Substitutions in a nanobody against a plant metallo-beta-lactamase domain protein

The target is a metallo-beta-lactamase domain-containing protein from Mesangiospermae.

Target sequence: MLYKVIPLPVWHGSGYRSLGFRFGNTCYISDVSDIPEETYPILQDCELLIMDALRPDRSSATHFGLPRALEEVRKIKPKRTLFTGMMHLMDHEVVTERLLKLRETEGIDVQLSYDGLRVPVSL

Starting nanobody binder, numbered sequentially rather than by an antibody scheme: QVQLQESGGGLVQAGGSLRLSCAASGQTSSIELMGWFRQAPGKEREFVALIILRVGISYYADSVQGRFTISRDNAETTVYLQMNSLKPEDTAVYYCAAVALTPSGELEDFAYWGQGTQVTVSS

This is the structural model for those sequences.
Amino acid sequence: MLYKVIPLPVWHGSGYRSLGFRFGNTCYISDVSDIPEETYPILQDCELLIMDALRPDRSSATHFGLPRALEEVRKIKPKRTLFTGMMHLMDHEVVTERLLKLRETEGIDVQLSYDGLRVPVSL
Amino acid sequence: QVQLQESGGGLVQAGGSLRLSCAASGQTSSIELMGWFRQAPGKEREFVALIILRVGISYYADSVQGRFTISRDNAETTVYLQMNSLKPEDTAVYYCAAVALTPSGELEDFAYWGQGTQVTVSS
């Protein structure tokens, strides 16, 4: 079994870098405003992508919002995605409804995360 | 620098339970992952459970799925391993380990390890 952790360089605002990480087939990306082209090869064969989506309507200068996060999901094509960092409970409820419909129409398995979420995947 | 200290090990009969604790100290804000590994005499160290501290998402080895639970306290400096339905094959030294991301992106393996705590399950 591999427990090696691989860094995932990303942009966090203009001129600033942040690091996600990959372990096995799980990729975790937070504090992200853009993904450099050289990082996408490291994201291949992702079974679980955990990624920030801070608000339902747009990105900020330093973080993805839901529209951009969904673009990345369509590009990376992970088997399952958990979005993190959604700022408000009311936004959480509305976005969950929208993501359930997206699963029906596009077959994209995306869910918002919450405290205590347990993911039963092998590493 | 991060230091990890395990506690809670001991002798227990098969079918019993134990709860291990791992307290982190030092530069704990840099820790992204914490987990538990174990090593039985004459065997290689093996993965047991892992938690992503920022989001509370957890992972388990197949051999402990459904019996063990990793958790964190809300201050995110201590993790626990609740071990239920213990079997003689769970006998091992249990190690707490952590991944901390550096600014330079230097990540190859879990970099920080505790001294270990013995768990012995009698038949």

All structures and binding outcomes here are computed predictions, not measurements.

1. Q: What happens when the binder's CDR3 receives Gly105→Leu and Asp109→Asn?

A: Predicted affinity increases, and this candidate becomes the running best. Gly105 only grazed target Pro7 and Leu19, whereas leucine rests against target Arg17 and Leu19. Position 109 trades faint contact with target Tyr3 and Lys4 for packing against Val5. Added nonpolar contact may help, but neither substitution can be credited alone.

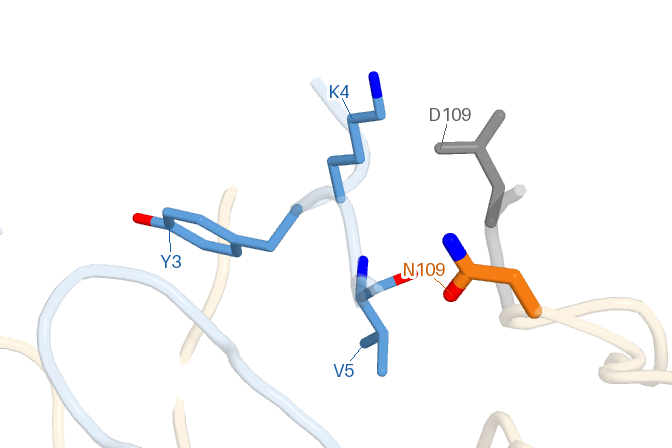
Asp109→Asn near target Tyr3, Lys4 and Val5, with the old binder laid onto the new pose (old side chain gray, new orange, target residues blue). Dashes in these pictures mark polar contacts in a single prediction; only those that persist from model to model count as bonds in the text.

2. Q: How does Tyr59→Leu in CDR2 fare?

A: It is expected to enhance affinity and is carried forward. Leucine keeps tyrosine's contacts with target Val119 and Val121 but gives up Phe23 and Thr26. Backbone hydrogen bonds appear from binder Gly56 to target Gly116 and from binder Phe47 to target Tyr3, so the smaller side chain may let the main chains settle together.

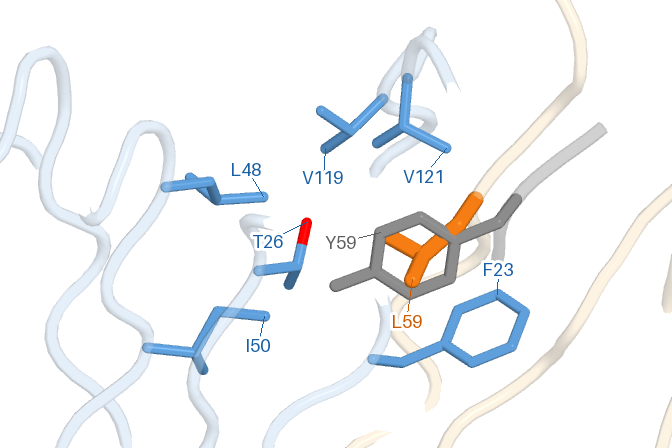
Tyr59→Leu among target Phe23, Thr26, Val119 and Val121.

3. Q: What about the neighboring Ser58→Thr?

A: Predicted affinity is about unchanged, and serine stays. Both residues pair through their backbone with target Leu117 and Val119 and make a further hydrogen bond to Leu117's backbone. Threonine's extra methyl adds no evident contact.

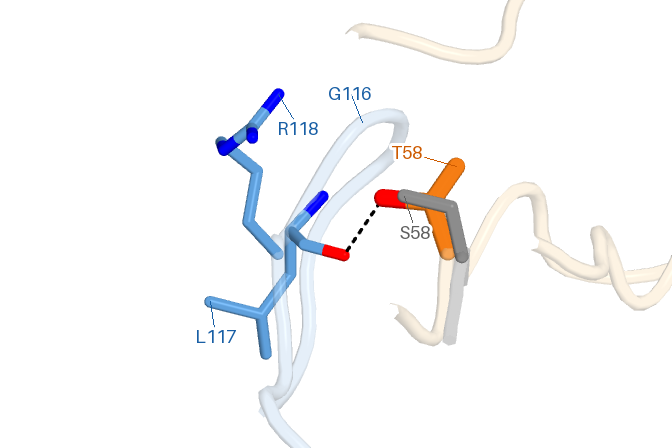
Ser58→Thr beside target Gly116, Leu117 and Arg118.

4. Q: What follows from Leu59→Trp in CDR2?

A: The candidate ranks worse, so leucine remains. Tryptophan reaches more of the target, including Phe23, Thr26, Leu48, Ile50 and Leu123. However, binder Tyr60 loses its backbone pairing with target Val119 and Val121 and its hydrogen bond to Arg118. The bulky ring probably pushes the paired chains apart.

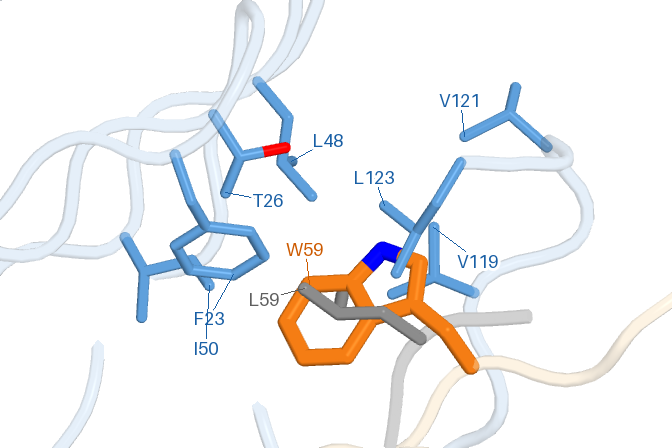
Leu59→Trp among target Phe23, Thr26, Leu48, Ile50, Val119 and Leu123.

5. Q: How does Val55→Ile in CDR2 compare?

A: It ranks about level with the running best and is not kept. Isoleucine still meets target Tyr28 but no longer Thr84, and binder Ile57 leaves target Leu82. The added carbon finds no new partner.

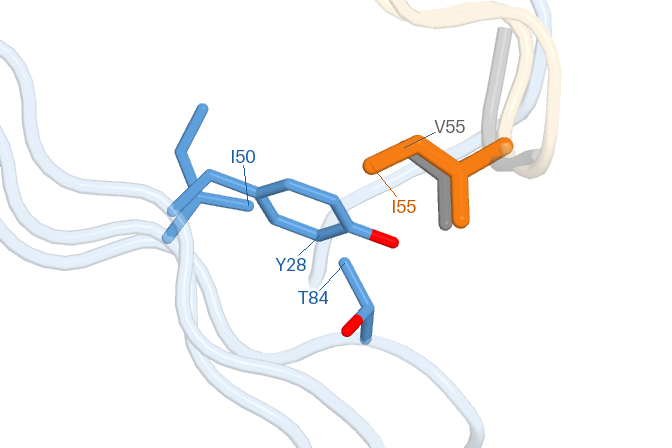
Val55→Ile near target Tyr28, Ile50 and Thr84.

6. Q: What comes of Ser58→Asn and Leu59→His in CDR2, with Phe110→Ile in CDR3?

A: A large predicted loss rules the set out. Asn58 lacks serine's bonds to target Leu117, and Ile110 abandons the contacts phenylalanine made with target Tyr3, Val5 and Phe23. His59 keeps both target valines and adds Ile50 and a hydrogen bond to Val119's backbone, but backbone bonds from binder Phe47, Gly56 and Tyr60 are lost. The blame cannot be assigned to one substitution.

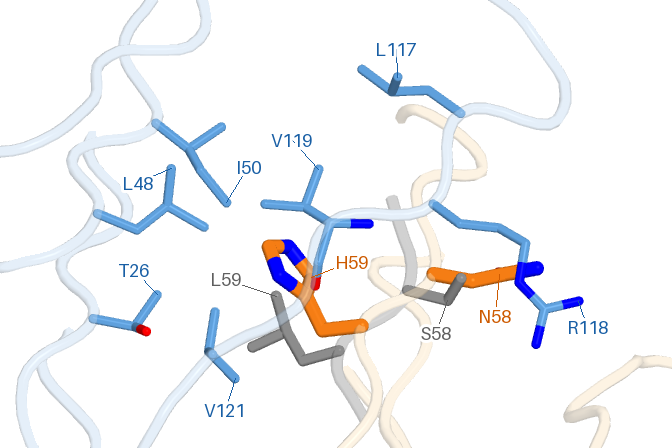
Leu59→His and Ser58→Asn near target Ile50, Leu117, Val119 and Val121.

7. Q: How does CDR2 respond to Ile57→Tyr, Ser58→Trp and Leu59→Tyr?

A: Predicted affinity decreases sharply, and the running best stands. The original residues lay against target Ile50, Leu82, Ser113, Val119 and Val121, with Ser58 pairing backbones. Crowding by consecutive aromatic rings is plausible, but the candidate cannot be placed reliably enough to read new contacts.

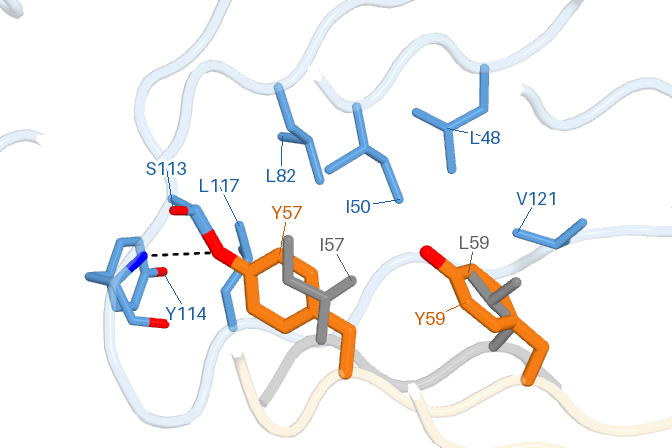
Ile57→Tyr and Leu59→Tyr near target Ile50, Leu82, Ser113 and Val121.

8. Q: What does Leu33→Lys do in CDR1?

A: This candidate ranks far worse and is dropped. Leucine only brushed target Val5, so lost contact hardly explains the result. The modelled complex is too uncertain to interpret, though a charge may be costly near the target's nonpolar Val5, Phe21 and Phe23.

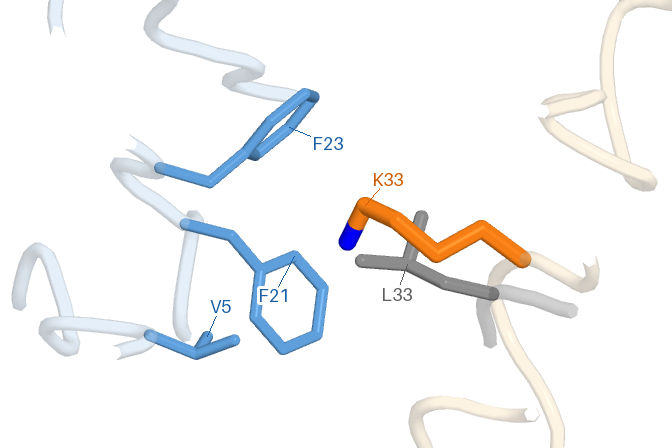
Leu33→Lys near target Val5, Phe21 and Phe23.

9. Q: What is the effect of Ile57→Thr in CDR2?

A: It is expected to reduce affinity, so isoleucine stays. Threonine hydrogen-bonds to target Ser113 but gives up isoleucine's packing against Ile50 and Leu82, and binder Gly56 loses its backbone bond to target Gly116. The new polar bond apparently does not repay those losses.

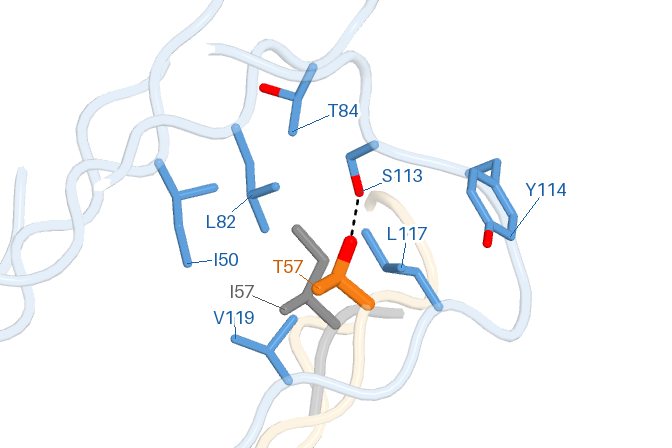
Ile57→Thr among target Ile50, Leu82 and Ser113.

10. Q: How do Glu32→Arg in CDR1 and Val99→Ile and Leu107→Pro in CDR3 fare together?

A: They bring a predicted gain and form the new running best. Arg32 lies against target Phe21, as glutamate did. Val99 scarcely reached target Val5, while isoleucine contacts Val5, Phe21 and Phe23. Position 107 moves from target Val5, Pro7 and Phe21 to Ile6, and binder Glu108 gains a backbone bond with target Val5. Binder Arg54 also gains a salt bridge to target Asp52. Fuller packing and a proline-shaped loop may both contribute, but their shares are unknown.

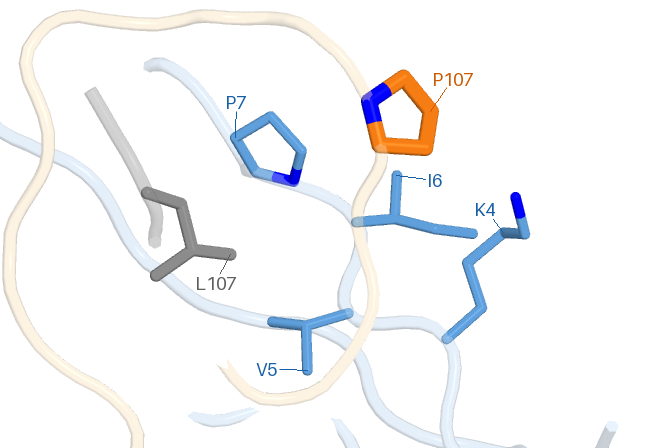
Leu107→Pro along target Lys4, Val5, Ile6 and Pro7, with the old binder laid onto the new pose.

11. Q: What does Glu108→Asp change in CDR3?

A: Predicted affinity holds about steady, and glutamate is retained. Aspartate loses the backbone bond to target Val5 and has no lasting contact. New contacts from binder Leu101 and Phe110 to target Leu19 may compensate.

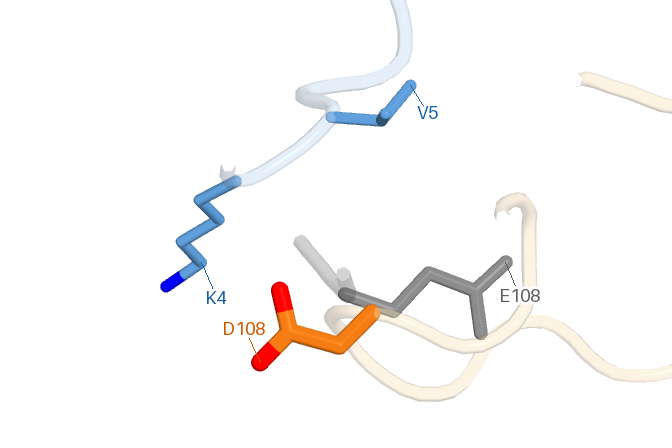
Glu108→Asp beside target Lys4 and Val5.

12. Q: Where does Leu33→Ala in CDR1 rank?

A: It roughly ties the running best, which stays. By now Leu33 contacts target Phe23, whereas alanine only skims Phe21. Binder Phe37 and Phe47 take up contact with Phe23, perhaps covering for it. Set beside lysine, this suggests that charge matters more here than loss of bulk.

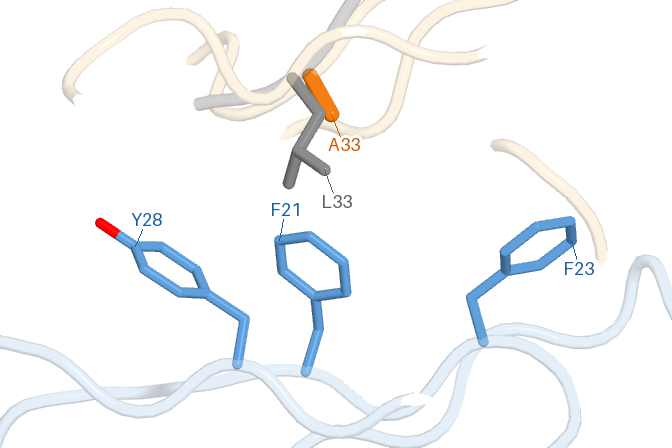
Leu33→Ala near target Phe21, Phe23 and Tyr28.

13. Q: What if Leu33→Ala is joined by Pro103→Gly in CDR3?

A: The ranking hardly moves, and neither is adopted. Position 33 shifts from target Phe23 to Phe21. Pro103 had no persistent target contact and glycine merely grazes target Leu19, so position 103 seems peripheral.

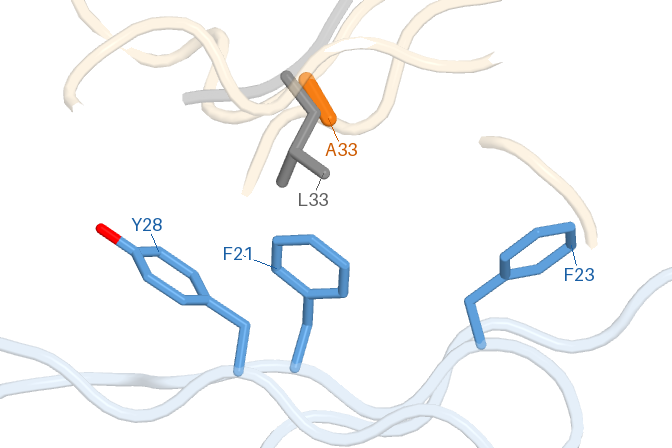
Leu33→Ala in this candidate, with target Phe21, Phe23 and Tyr28.

14. Q: What results from Pro107→Phe in CDR3?

A: Predicted affinity decreases, and proline remains. Phenylalanine exchanges target Ile6 for Pro7 and Leu19, while binder Glu108 loses its backbone bond to target Val5. Proline may hold a favorable loop shape, since losing that bond cost little with Glu108→Asp.

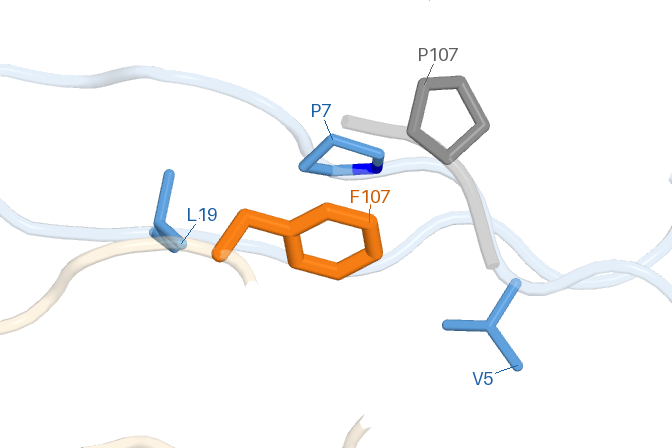
Pro107→Phe near target Val5, Pro7 and Leu19, with the old binder laid onto the new pose.

15. Q: How do Leu33→Ala, Pro103→Gly and Glu108→Asp combine?

A: There is no clear predicted change, so the running best holds. Ala33 meets target Phe21 instead of Phe23, Gly103 brushes target Leu19, and Asp108 trades the bond to target Val5 for slight contact with Lys4. Binder Phe37 and Phe47 again cover target Phe23, which may offset the losses.

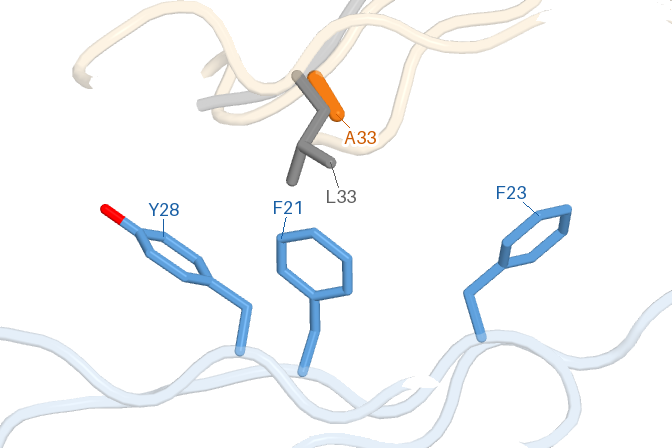
Leu33→Ala in the combined candidate, near target Phe21, Phe23 and Tyr28.

16. Q: What about Leu59→Ile in CDR2 with Pro107→Trp in CDR3?

A: The pair ranks far worse and is set aside. Of leucine's target partners Phe23, Val119 and Val121, isoleucine keeps only Val121. Tryptophan leaves target Ile6 for Pro7, Leu19 and Phe21, much as phenylalanine did. Isoleucine's branching next to the backbone and the removal of proline could each be costly.

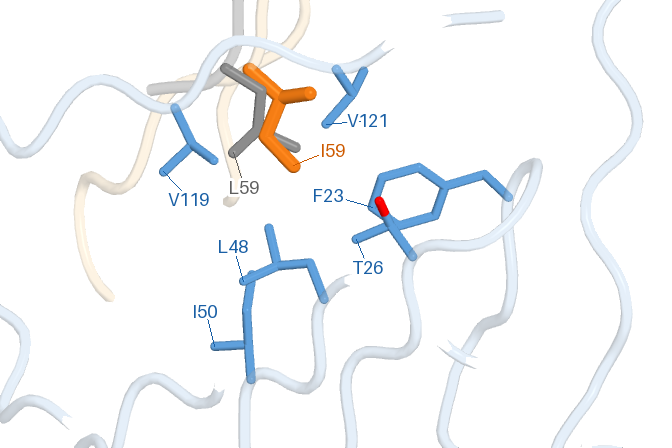
Leu59→Ile among target Phe23, Val119 and Val121.

The best design overall is candidate 10, carrying Glu32→Arg, Tyr59→Leu, Val99→Ile, Gly105→Leu, Leu107→Pro and Asp109→Asn. Its predicted affinity is far better than the starting nanobody's, and its interface is modelled with confidence.

Final sequence: QVQLQESGGGLVQAGGSLRLSCAASGQTSSIRLMGWFRQAPGKEREFVALIILRVGISLYADSVQGRFTISRDNAETTVYLQMNSLKPEDTAVYYCAAIALTPSLEPENFAYWGQGTQVTVSS

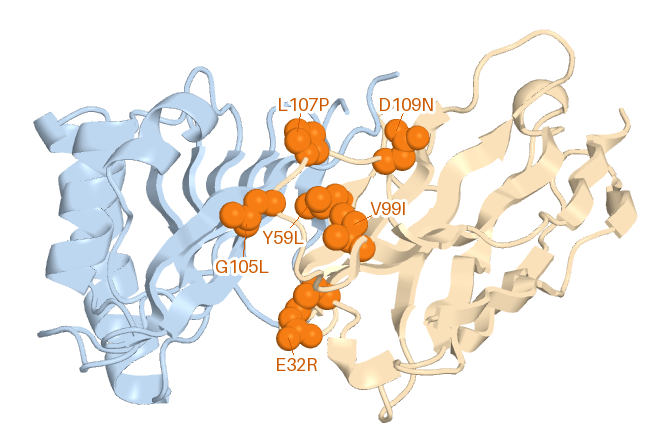
The whole final complex, with the target pale blue, the binder pale orange and side chains that differ from the start as orange spheres.

Against this target, the predictions favor backbone pairing supported by nonpolar side chains of moderate size. Binder Gly56, Ser58 and Tyr60 pair with the target's Gly116–Val121 stretch. Along it, the favored binder residues are isoleucine at 57, serine or threonine at 58, and leucine at 59. Binder Glu108 and Phe110 pair with target Val5 and Tyr3, with proline favored at 107.

The best design also covers target Val5, Leu19, Phe21 and Phe23 with binder Ile99, Leu101, Leu105 and Phe110, although these were not tested singly. Binder Arg54 and Arg72 form salt bridges with target aspartates, and their importance is likewise untested. Binder positions 33, 55, 103 and 108 tolerate alanine, isoleucine, glycine and aspartate, respectively.

The predictions argue against lysine at binder position 33, threonine at 57, and large aromatic rings at 59 or 107, where extra contact can come at the expense of backbone fit.